Student: A phenylalanine stands out among the serines and alanines of this site on a putative pilin chaperone from Klebsiella. The binder is a nanobody.

The target sequence: MAAEKIAAEKALSWALAPTGNGLRVSNASARYITIDSITLNGQKHAAGMVAPFSSLEIAPKGVALRTLPAKFSFTTINDYGAVVNHNYPQ

The starting nanobody: QVQLVESGGGVVQTGDSLMLSCTVSGHTSSIVAAGWFRQTPRKQREFVAAISIITGEAIYGNSVKGRFTVSRDNAKNMVYLRMNSLKPEDTAVYFCAVLASSFGGYSGSGGFDYWGQGTQVTVSS

Co-folded model of the target and the binder:
Amino acid sequence: MAAEKIAAEKALSWALAPTGNGLRVSNASARYITIDSITLNGQKHAAGMVAPFSSLEIAPKGVALRTLPAKFSFTTINDYGAVVNHNYPQ
Amino acid sequence: QVQLVESGGGVVQTGDSLMLSCTVSGHTSSIVAAGWFRQTPRKQREFVAAISIITGEAIYGNSVKGRFTVSRDNAKNMVYLRMNSLKPEDTAVYFCAVLASSFGGYSGSGGFDYWGQGTQVTVSS
Repeated sequence: MAAEKIAAEKALSWALAPTGNGLRVSNASARYITIDSITLNGQKHAAGMVAPFSSLEIAPKGVALRTLPAKFSFTTINDYGAVVNHNYPQ
Repeated sequence: QVQLVESGGGVVQTGDSLMLSCTVSGHTSSIVAAGWFRQTPRKQREFVAAISIITGEAIYGNSVKGRFTVSRDNAKNMVYLRMNSLKPEDTAVYFCAVLASSFGGYSGSGGFDYWGQGTQVTVSS
């Protein structure tokens, strides 16, 4: 079932970090969402766990970001420990 | 930007009910969650409740679970806190706060980006 994938994509919102040095992801759900990685221009970057109703700044090393990338992919870890692939934008 | 104005505070008796309102204005399309916090002079600011603007899911602090209800009216850009069975321990300044998706300028604590000025609730014995 794709319900967990859709729920995670619906709960997460992405923007350029206010510092201009990375991405900001916001979690609009009551659940912890673990973002395993993000992939920018073919390069994988570590991310982290986003608490309920919270945000996380991700500063990818070796990538200069002036604007939110038009497309990228990311992975989450679901309740069963499996890696789930997502695309931005959904 | 985003402005928050709390209302509905006042002086009530133990056992009373009270409803606080938070009017959210400005760039409201970026708001993804709202919450309530409270502050007393002698304690750290305490999380009270939060609600997803997107899904309507709510969470509560342990001290208020079962007595308080957070809700939202997205059409009016309002967030509410219904407080039942009030106790003297609920006396505090109550702040509403919001989490934004596209503007995360800074967060003082708890991940929320914008804060109101607060409204006083005083519960008499």

How do they meet?

Tutor: All structures and outcomes here are computed predictions, with no binding measurements behind them. Numbering is sequential along each chain, not an antibody scheme. The nanobody's Ala33, Ala50, Ser52, Ile59 and Leu99 surround target Phe53, CDR2 lies against the target loop at Ala28 to Ala30, and CDR3 reaches target Arg24. Each round mutates the nanobody, starting from the best design so far.

Student: The first round is Ser101→Ala + Phe112→Leu, in CDR3. Ser101 grazes target Ser13, Ala15, Arg24 and Ser26, and Phe112 brushes target Phe53. What happens?

Tutor: The pair is predicted to impair binding severely, and no reliable complex emerges. This round alone cannot say which mutation is responsible.

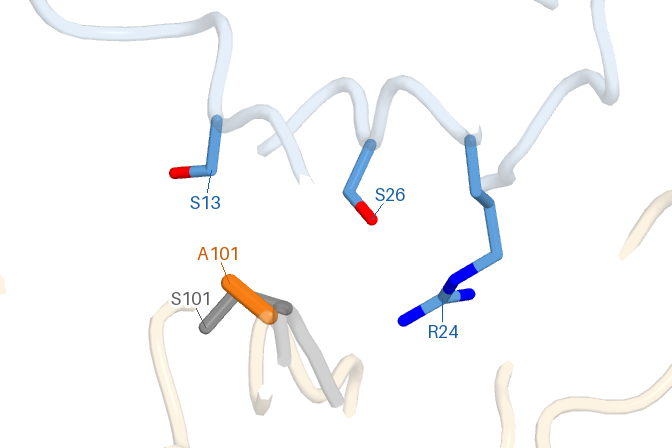
Ser101→Ala, with the old side chain gray, the new one orange, and target Ser13, Arg24 and Ser26 blue. Dashes in these pictures mark polar contacts in a single prediction; the text counts only contacts that most of the models share.

Student: What about Ile51→Ala + Ser101→Ala? Ile51, in CDR2, only skims target Phe53.

Tutor: Predicted binding is essentially unchanged, so the starting design stays. Both alanines keep the same faint contacts. Since Ala101 is tolerated here, Phe112→Leu probably caused the earlier loss.

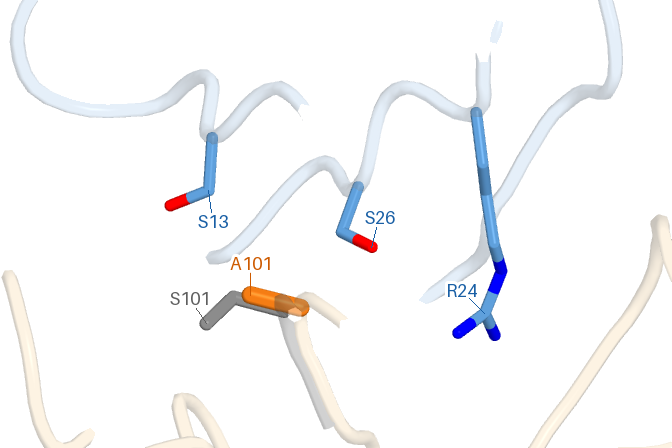
Ser101→Ala beside target Ser13, Arg24 and Ser26.

Student: And Ser101→Val, at that same lightly engaged position?

Tutor: It comes out about level and is not kept. Val101 rests against target Ser13 and its backbone hydrogen bonds to target Arg24, but these contacts bring no evident gain.

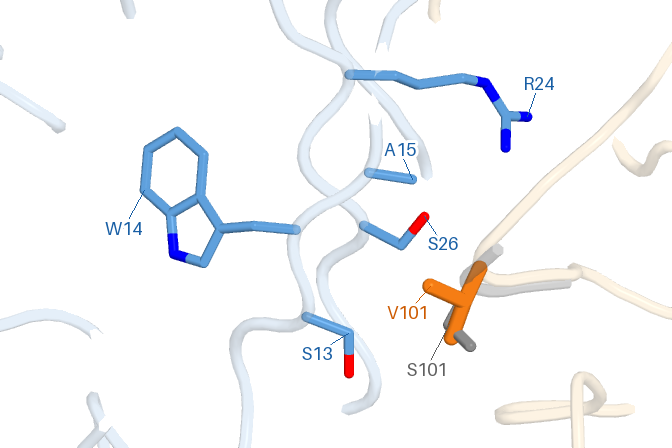
Ser101→Val among target Ser13, Trp14, Ala15, Arg24 and Ser26.

Student: Next is Phe103→Val in CDR3, where the ring hardly reaches target Arg24.

Tutor: This is predicted to improve binding, and it becomes the best design so far. Val103 packs against target Pro18 and Arg24. A compact, branched side chain probably fits the proline ring and the arginine's hydrocarbon stem better than a bulky aromatic does.

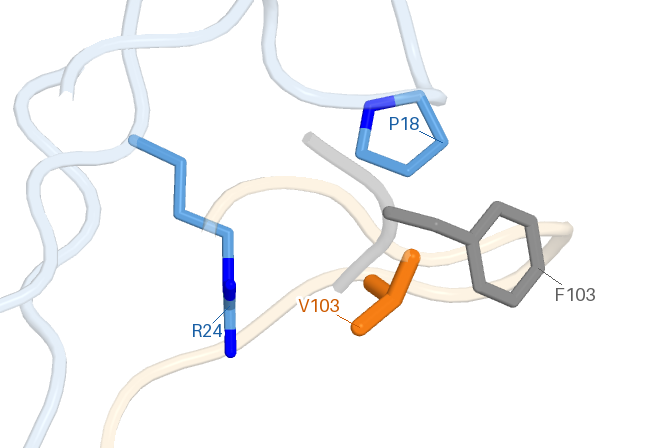
Phe103→Val beside target Pro18 and Arg24.

Student: Then Val32→Ile + Ser52→Gly + Ser102→Thr + Tyr106→Glu? Val32, in CDR1, sits on target Ala28. Ser52 hydrogen bonds to that alanine's backbone and leans on target Phe53. Ser102 grazes target Ala15 and Arg24, and Tyr106 target Pro18.

Tutor: The variant comes out behind in the prediction. Ile32 still meets target Ala28, and Thr102 and Glu106 remain peripheral, but Gly52 loses the hydrogen bond and most of the packing. The nanobody's Ile54 also leaves target Lys10. The missing serine hydroxyl is a plausible cause, though it is not isolated.

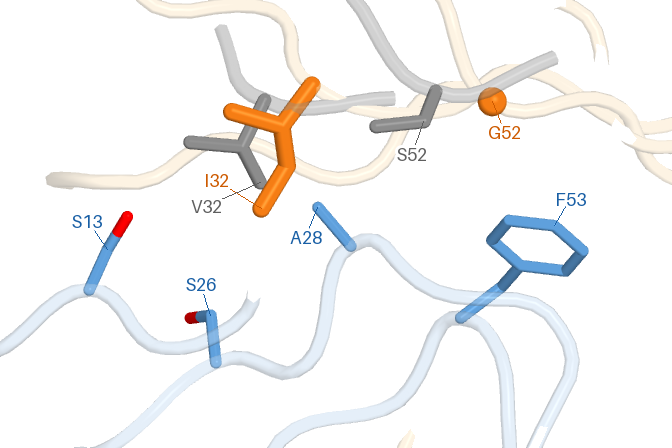
Val32→Ile + Ser52→Gly with target Ser13, Ser26, Ala28 and Phe53.

Student: How does Thr55→Ile + Leu99→Trp fare? Thr55, in CDR2, brushes target Ala28, while Leu99, in CDR3, lies against target Phe53 and Ser54.

Tutor: It is a far poorer predicted binder. Ile55 reaches target Ile6, Ala8 and Ala11, and Trp99 adds target Ser26 and Asn27, but the whole nanobody shifts. Its Glu57 trades target Ala30 for a salt bridge with target Arg31, and its Ala100 loses a backbone hydrogen bond to target Arg24. The large indole may lever the interface out of position.

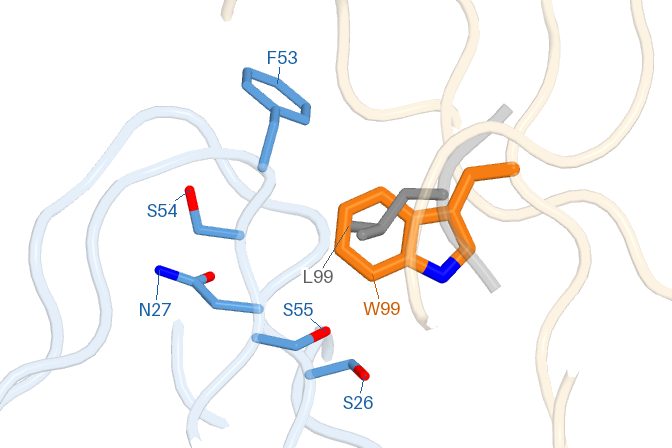
Leu99→Trp with target Ser26, Asn27, Phe53, Ser54 and Ser55.

Student: What does Thr55→Ile do alone, from its spot near target Ala28?

Tutor: It makes little predicted difference and is set aside. Ile55 contacts target Ile6, Ala11 and Ser29, while neighbouring Ile54 comes off target Lys10, perhaps cancelling the gain. That points to Trp99 as the problem in the previous round.

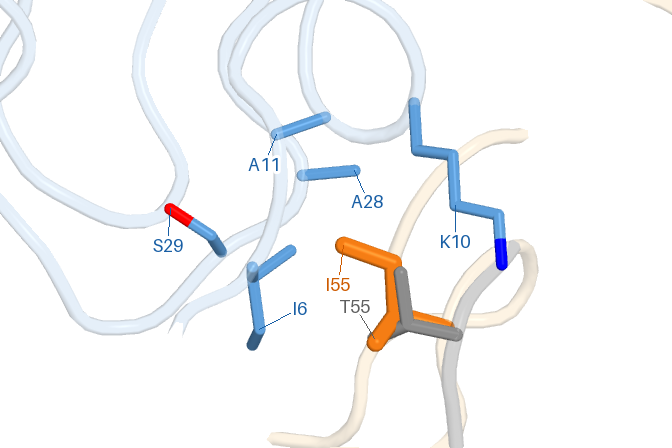
Thr55→Ile among target Ile6, Lys10, Ala11, Ala28 and Ser29.

Student: Now Ala33→Trp + Gly105→Ala. Ala33, in CDR1, sits against target Phe53, and Gly105 skims target Pro18.

Tutor: The design falls far behind in the prediction, with no dependable placement on the target. Tryptophan probably fills the space that target Phe53 needs, although Ala105 could contribute.

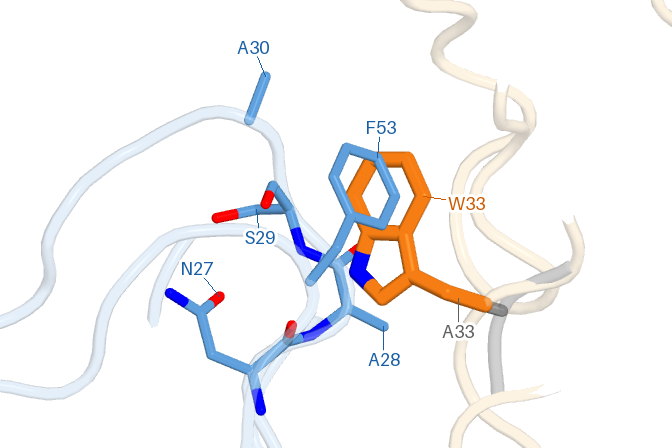
Ala33→Trp laid onto the earlier design's pose, with target Asn27, Ala28, Ser29, Ala30 and Phe53.

Student: And Ala100→Leu + Gly110→Ser? Both old residues hydrogen bond through their backbones, Ala100 to target Arg24 and Ser26, and Gly110 to target Ser55.

Tutor: These mutations are predicted to impair binding greatly, and the binding mode becomes uncertain. Backbone bonds require close approach, which a larger side chain at either position might prevent.

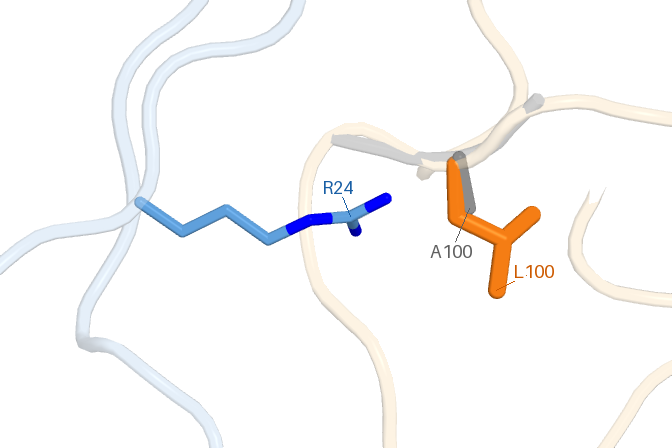
Ala100→Leu beside target Arg24.

Student: What of Ser52→Arg, replacing the serine that bonds to target Ala28 and touches target Phe53?

Tutor: It gives a much poorer predicted binder. Arg52 bonds to the backbone of target Lys10 instead and lies along target Ala11 and Ala28. The nanobody's Ala33 gains target Ala28, but its Ile54 loses target Lys10 and its Glu57 loses target Ala30. Together with the glycine variant, this suggests a position suited to a short hydrogen bond donor.

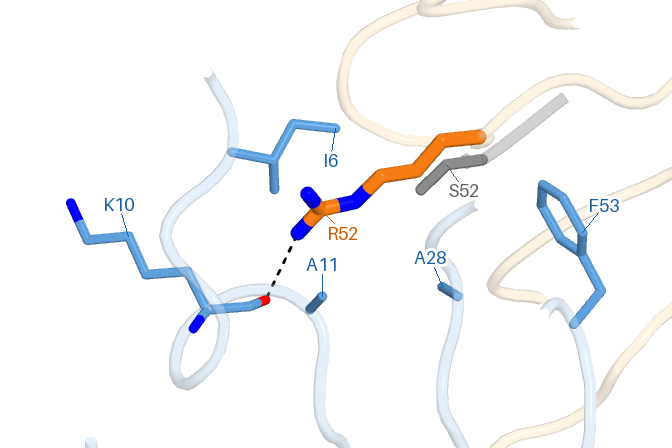
Ser52→Arg with target Ile6, Lys10, Ala11, Ala28 and Phe53.

Student: Next comes Val32→Trp + Leu99→Tyr + Gly105→Asp + Gly108→Arg. Val32 contacts target Ala28, and Leu99 target Phe53 and Ser54. Gly105 grazes target Pro18, and Gly108 target Arg24, Ser55 and Glu57.

Tutor: The prediction puts it far behind and offers no trustworthy complex. Two large aromatics may crowd the area around target Phe53, and replacing glycines may distort CDR3, but the effects cannot be separated.

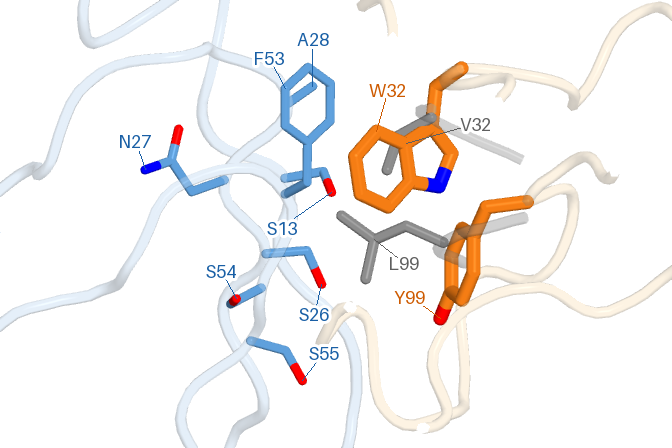
Val32→Trp + Leu99→Tyr with target residues including Ala28, Phe53 and Ser54.

Student: How about Val32→Met + Glu57→Asn + Ile59→Lys + Ser102→Gln? Val32 rests on target Ala28, the nanobody's Glu57 bonds to the backbone of target Ala30, Ile59 covers target Ala30 and Phe53, and Ser102 brushes target Ala15 and Arg24.

Tutor: Predicted binding is badly impaired, again without a credible pose. Putting a charged lysine against that nonpolar patch is one possible cause.

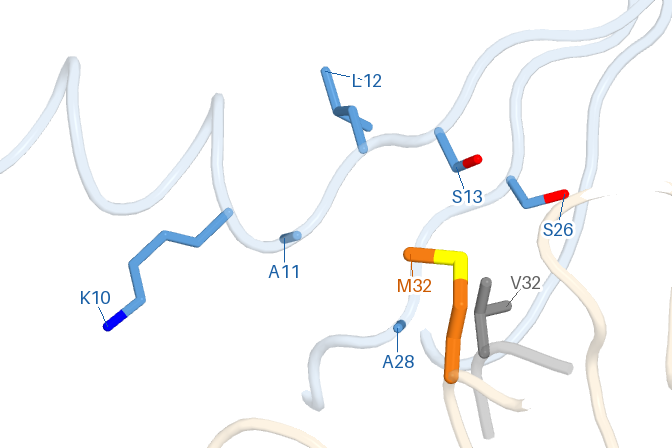
Val32→Met with target Lys10, Ala11, Leu12, Ser13, Ser26 and Ala28.

Student: And Ile54→Arg + Phe112→Ser? Ile54 lies against target Lys10 and Ala28, and in the current design Phe112 presses on target Phe53.

Tutor: This is a far poorer predicted binder, with no settled position on the target. Arginine may be repelled by target Lys10, and serine cannot replace the contact between two aromatic rings. Either might explain it.

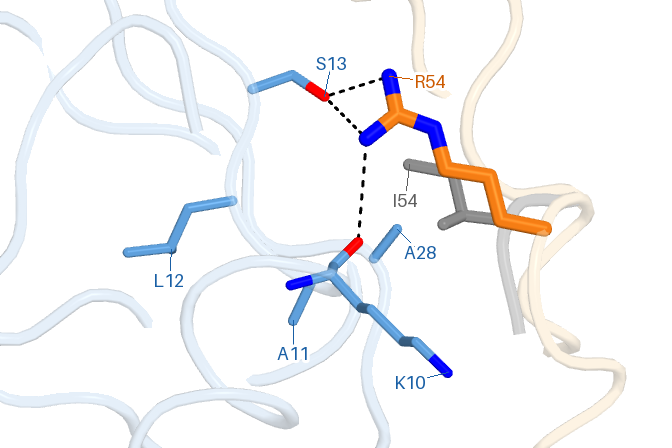
Ile54→Arg with target Lys10, Ala11, Leu12, Ser13 and Ala28.

Student: Then Ile51→Leu + Thr55→Ile, where the old residues only graze target Phe53 and Ala28, respectively?

Tutor: The pair comes out ahead in the prediction and joins Val103 in the best design so far. Ile55 packs against target Lys10 and Ser29, Leu51 still just skims target Phe53, and the nanobody's Glu57 loses its packing with target Ala30. Ile55 alone was neutral, so Leu51 seems to matter, by itself or in combination. Its contacts do not explain why.

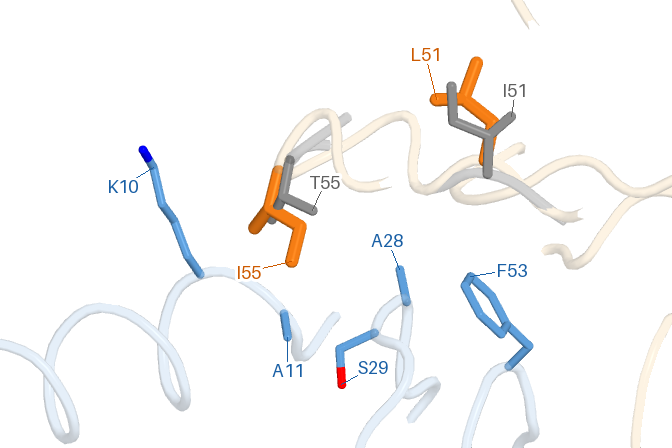
Ile51→Leu + Thr55→Ile with target Lys10, Ala11, Ala28, Ser29 and Phe53.

Student: What about Ile54→Val + Ser102→Glu + Gly108→Pro + Asp113→Tyr? Ile54 contacts target Lys10 and Ala28. The others all meet target Arg24: Ser102 faintly, Gly108 through a backbone hydrogen bond, and Asp113 through a salt bridge.

Tutor: The set is predicted to impair binding. Val54 scarcely reaches its partners, Glu102 only brushes target Ala15, and Pro108 and Tyr113 make no lasting contact. The nanobody's Ala100 also loses its bond to target Ser26. Releasing target Arg24 is a likely cost, though the shorter Val54 may share the blame.

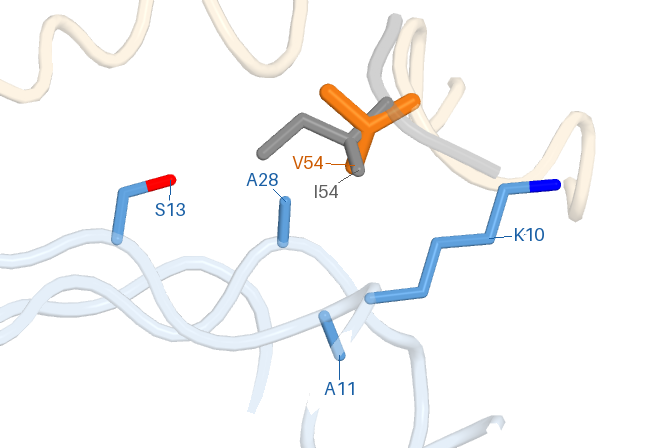
Ile54→Val with target Lys10, Ala11, Ser13 and Ala28.

Student: Now Leu99→Ile + Phe112→Asn. Both old side chains lie on target Phe53, and Leu99 also on target Ser54.

Tutor: It comes out far behind, and no convincing complex is predicted. Every variant lacking Phe112 has fared this way, which suggests the ring matters, although each carries a second mutation.

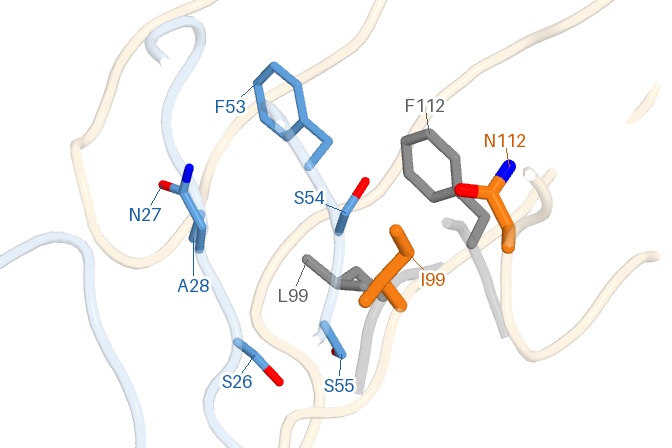
Leu99→Ile + Phe112→Asn laid onto the earlier design's pose, with target residues including Phe53 and Ser54.

Student: And Ser101→Ala + Gly104→Ser + Tyr106→Gly + Ser109→Thr? Here Ser101's backbone bonds to target Arg24, Ser109 bonds to the backbone of target Glu57, and Gly104 and Tyr106 have no consistent contact.

Tutor: This is a better predicted binder, and all four enter the best design so far. Ala101 and Thr109 keep those bonds, and Thr109 adds packing against target Leu56. Ser104 stays free, while Gly106 grazes target Pro18. The nanobody's Gly108 gains a backbone-to-backbone bond with target Glu57, though its Ala100 loses the bond to target Ser26. Threonine's extra methyl and preference for extended backbone may help CDR3 pair with the target strand, but no single mutation can be credited.

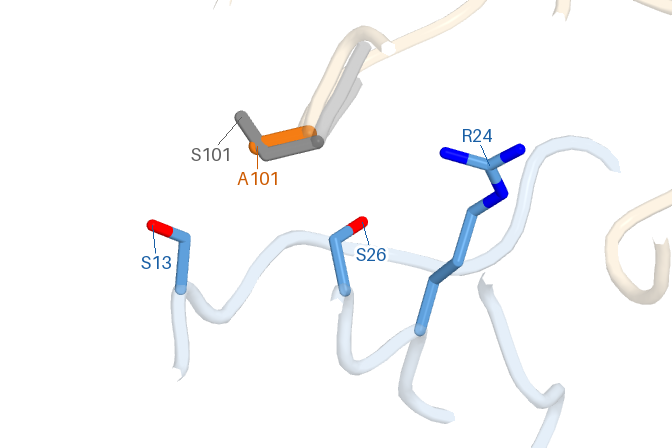
Ser101→Ala near target Ser13, Arg24 and Ser26.

Student: How does Val32→Ile + Val103→Pro do? Val32 sits on target Ala28, and Val103 on target Pro18 and Arg24.

Tutor: It comes out behind in the prediction. Ile32 keeps its contact and the nanobody's Ile54 gains target Ala11, but Pro103 loses target Pro18, and the nanobody's Gly108 loses its bond to target Arg24. Proline may bend CDR3 unfavorably, though Ile32 appears in two poorer variants and cannot be cleared.

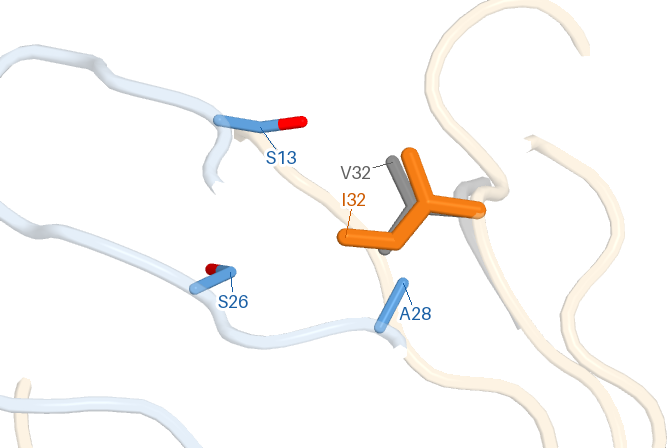
Val32→Ile with target Ser13, Ser26 and Ala28.

Student: Which design is best overall?

Tutor: The one carrying Ile51→Leu + Thr55→Ile + Ser101→Ala + Phe103→Val + Gly104→Ser + Tyr106→Gly + Ser109→Thr. It is a far better predicted binder than the start, with a confidently modelled interface.

Its sequence: QVQLVESGGGVVQTGDSLMLSCTVSGHTSSIVAAGWFRQTPRKQREFVAALSIIIGEAIYGNSVKGRFTVSRDNAKNMVYLRMNSLKPEDTAVYFCAVLAASVSGGSGTGGFDYWGQGTQVTVSS

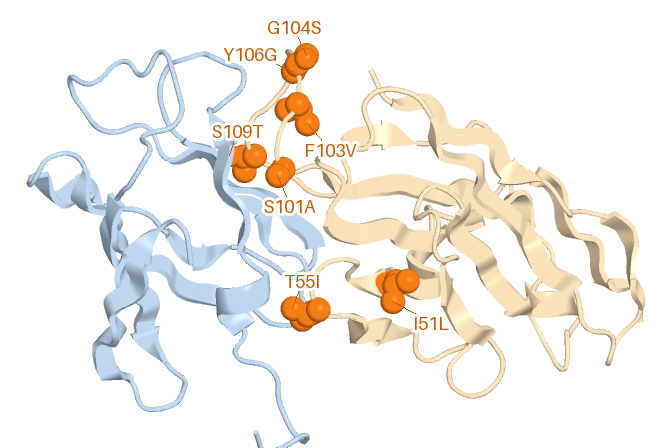
The whole final complex, with the target pale blue, the nanobody pale orange, and side chains that differ from the start as orange spheres.

Student: So what does this target want from a binder?

Tutor: The predictions favor a snug nonpolar pocket for target Phe53, built from the nanobody's small Ala33 and Ala50, aliphatic Ile59 and Leu99, and aromatic Phe112. Beside it, they favor Val32 and the short donor Ser52 against target Ala28, and hydrophobic Ile55, accompanied by Leu51, against target Ile6, Ala11 and Ser29.

Target Arg24 is held by the nanobody's acidic Asp113 and the backbones of Ala100, Ala101 and Gly108, with compact Val103 reaching across to target Pro18. The nanobody's Gly108, Thr109 and Gly110 run along the target strand from Ser55 to Glu57.

The predictions disfavor arginine at nanobody position 52. Combined mutations also suggest avoiding bulk at 32, 33, 99 and 100, positive charge at 54 and 59, proline at 103 and 108, and loss of Phe112 or Asp113. Extra contacts alone do not ensure a predicted gain, especially when they displace existing ones.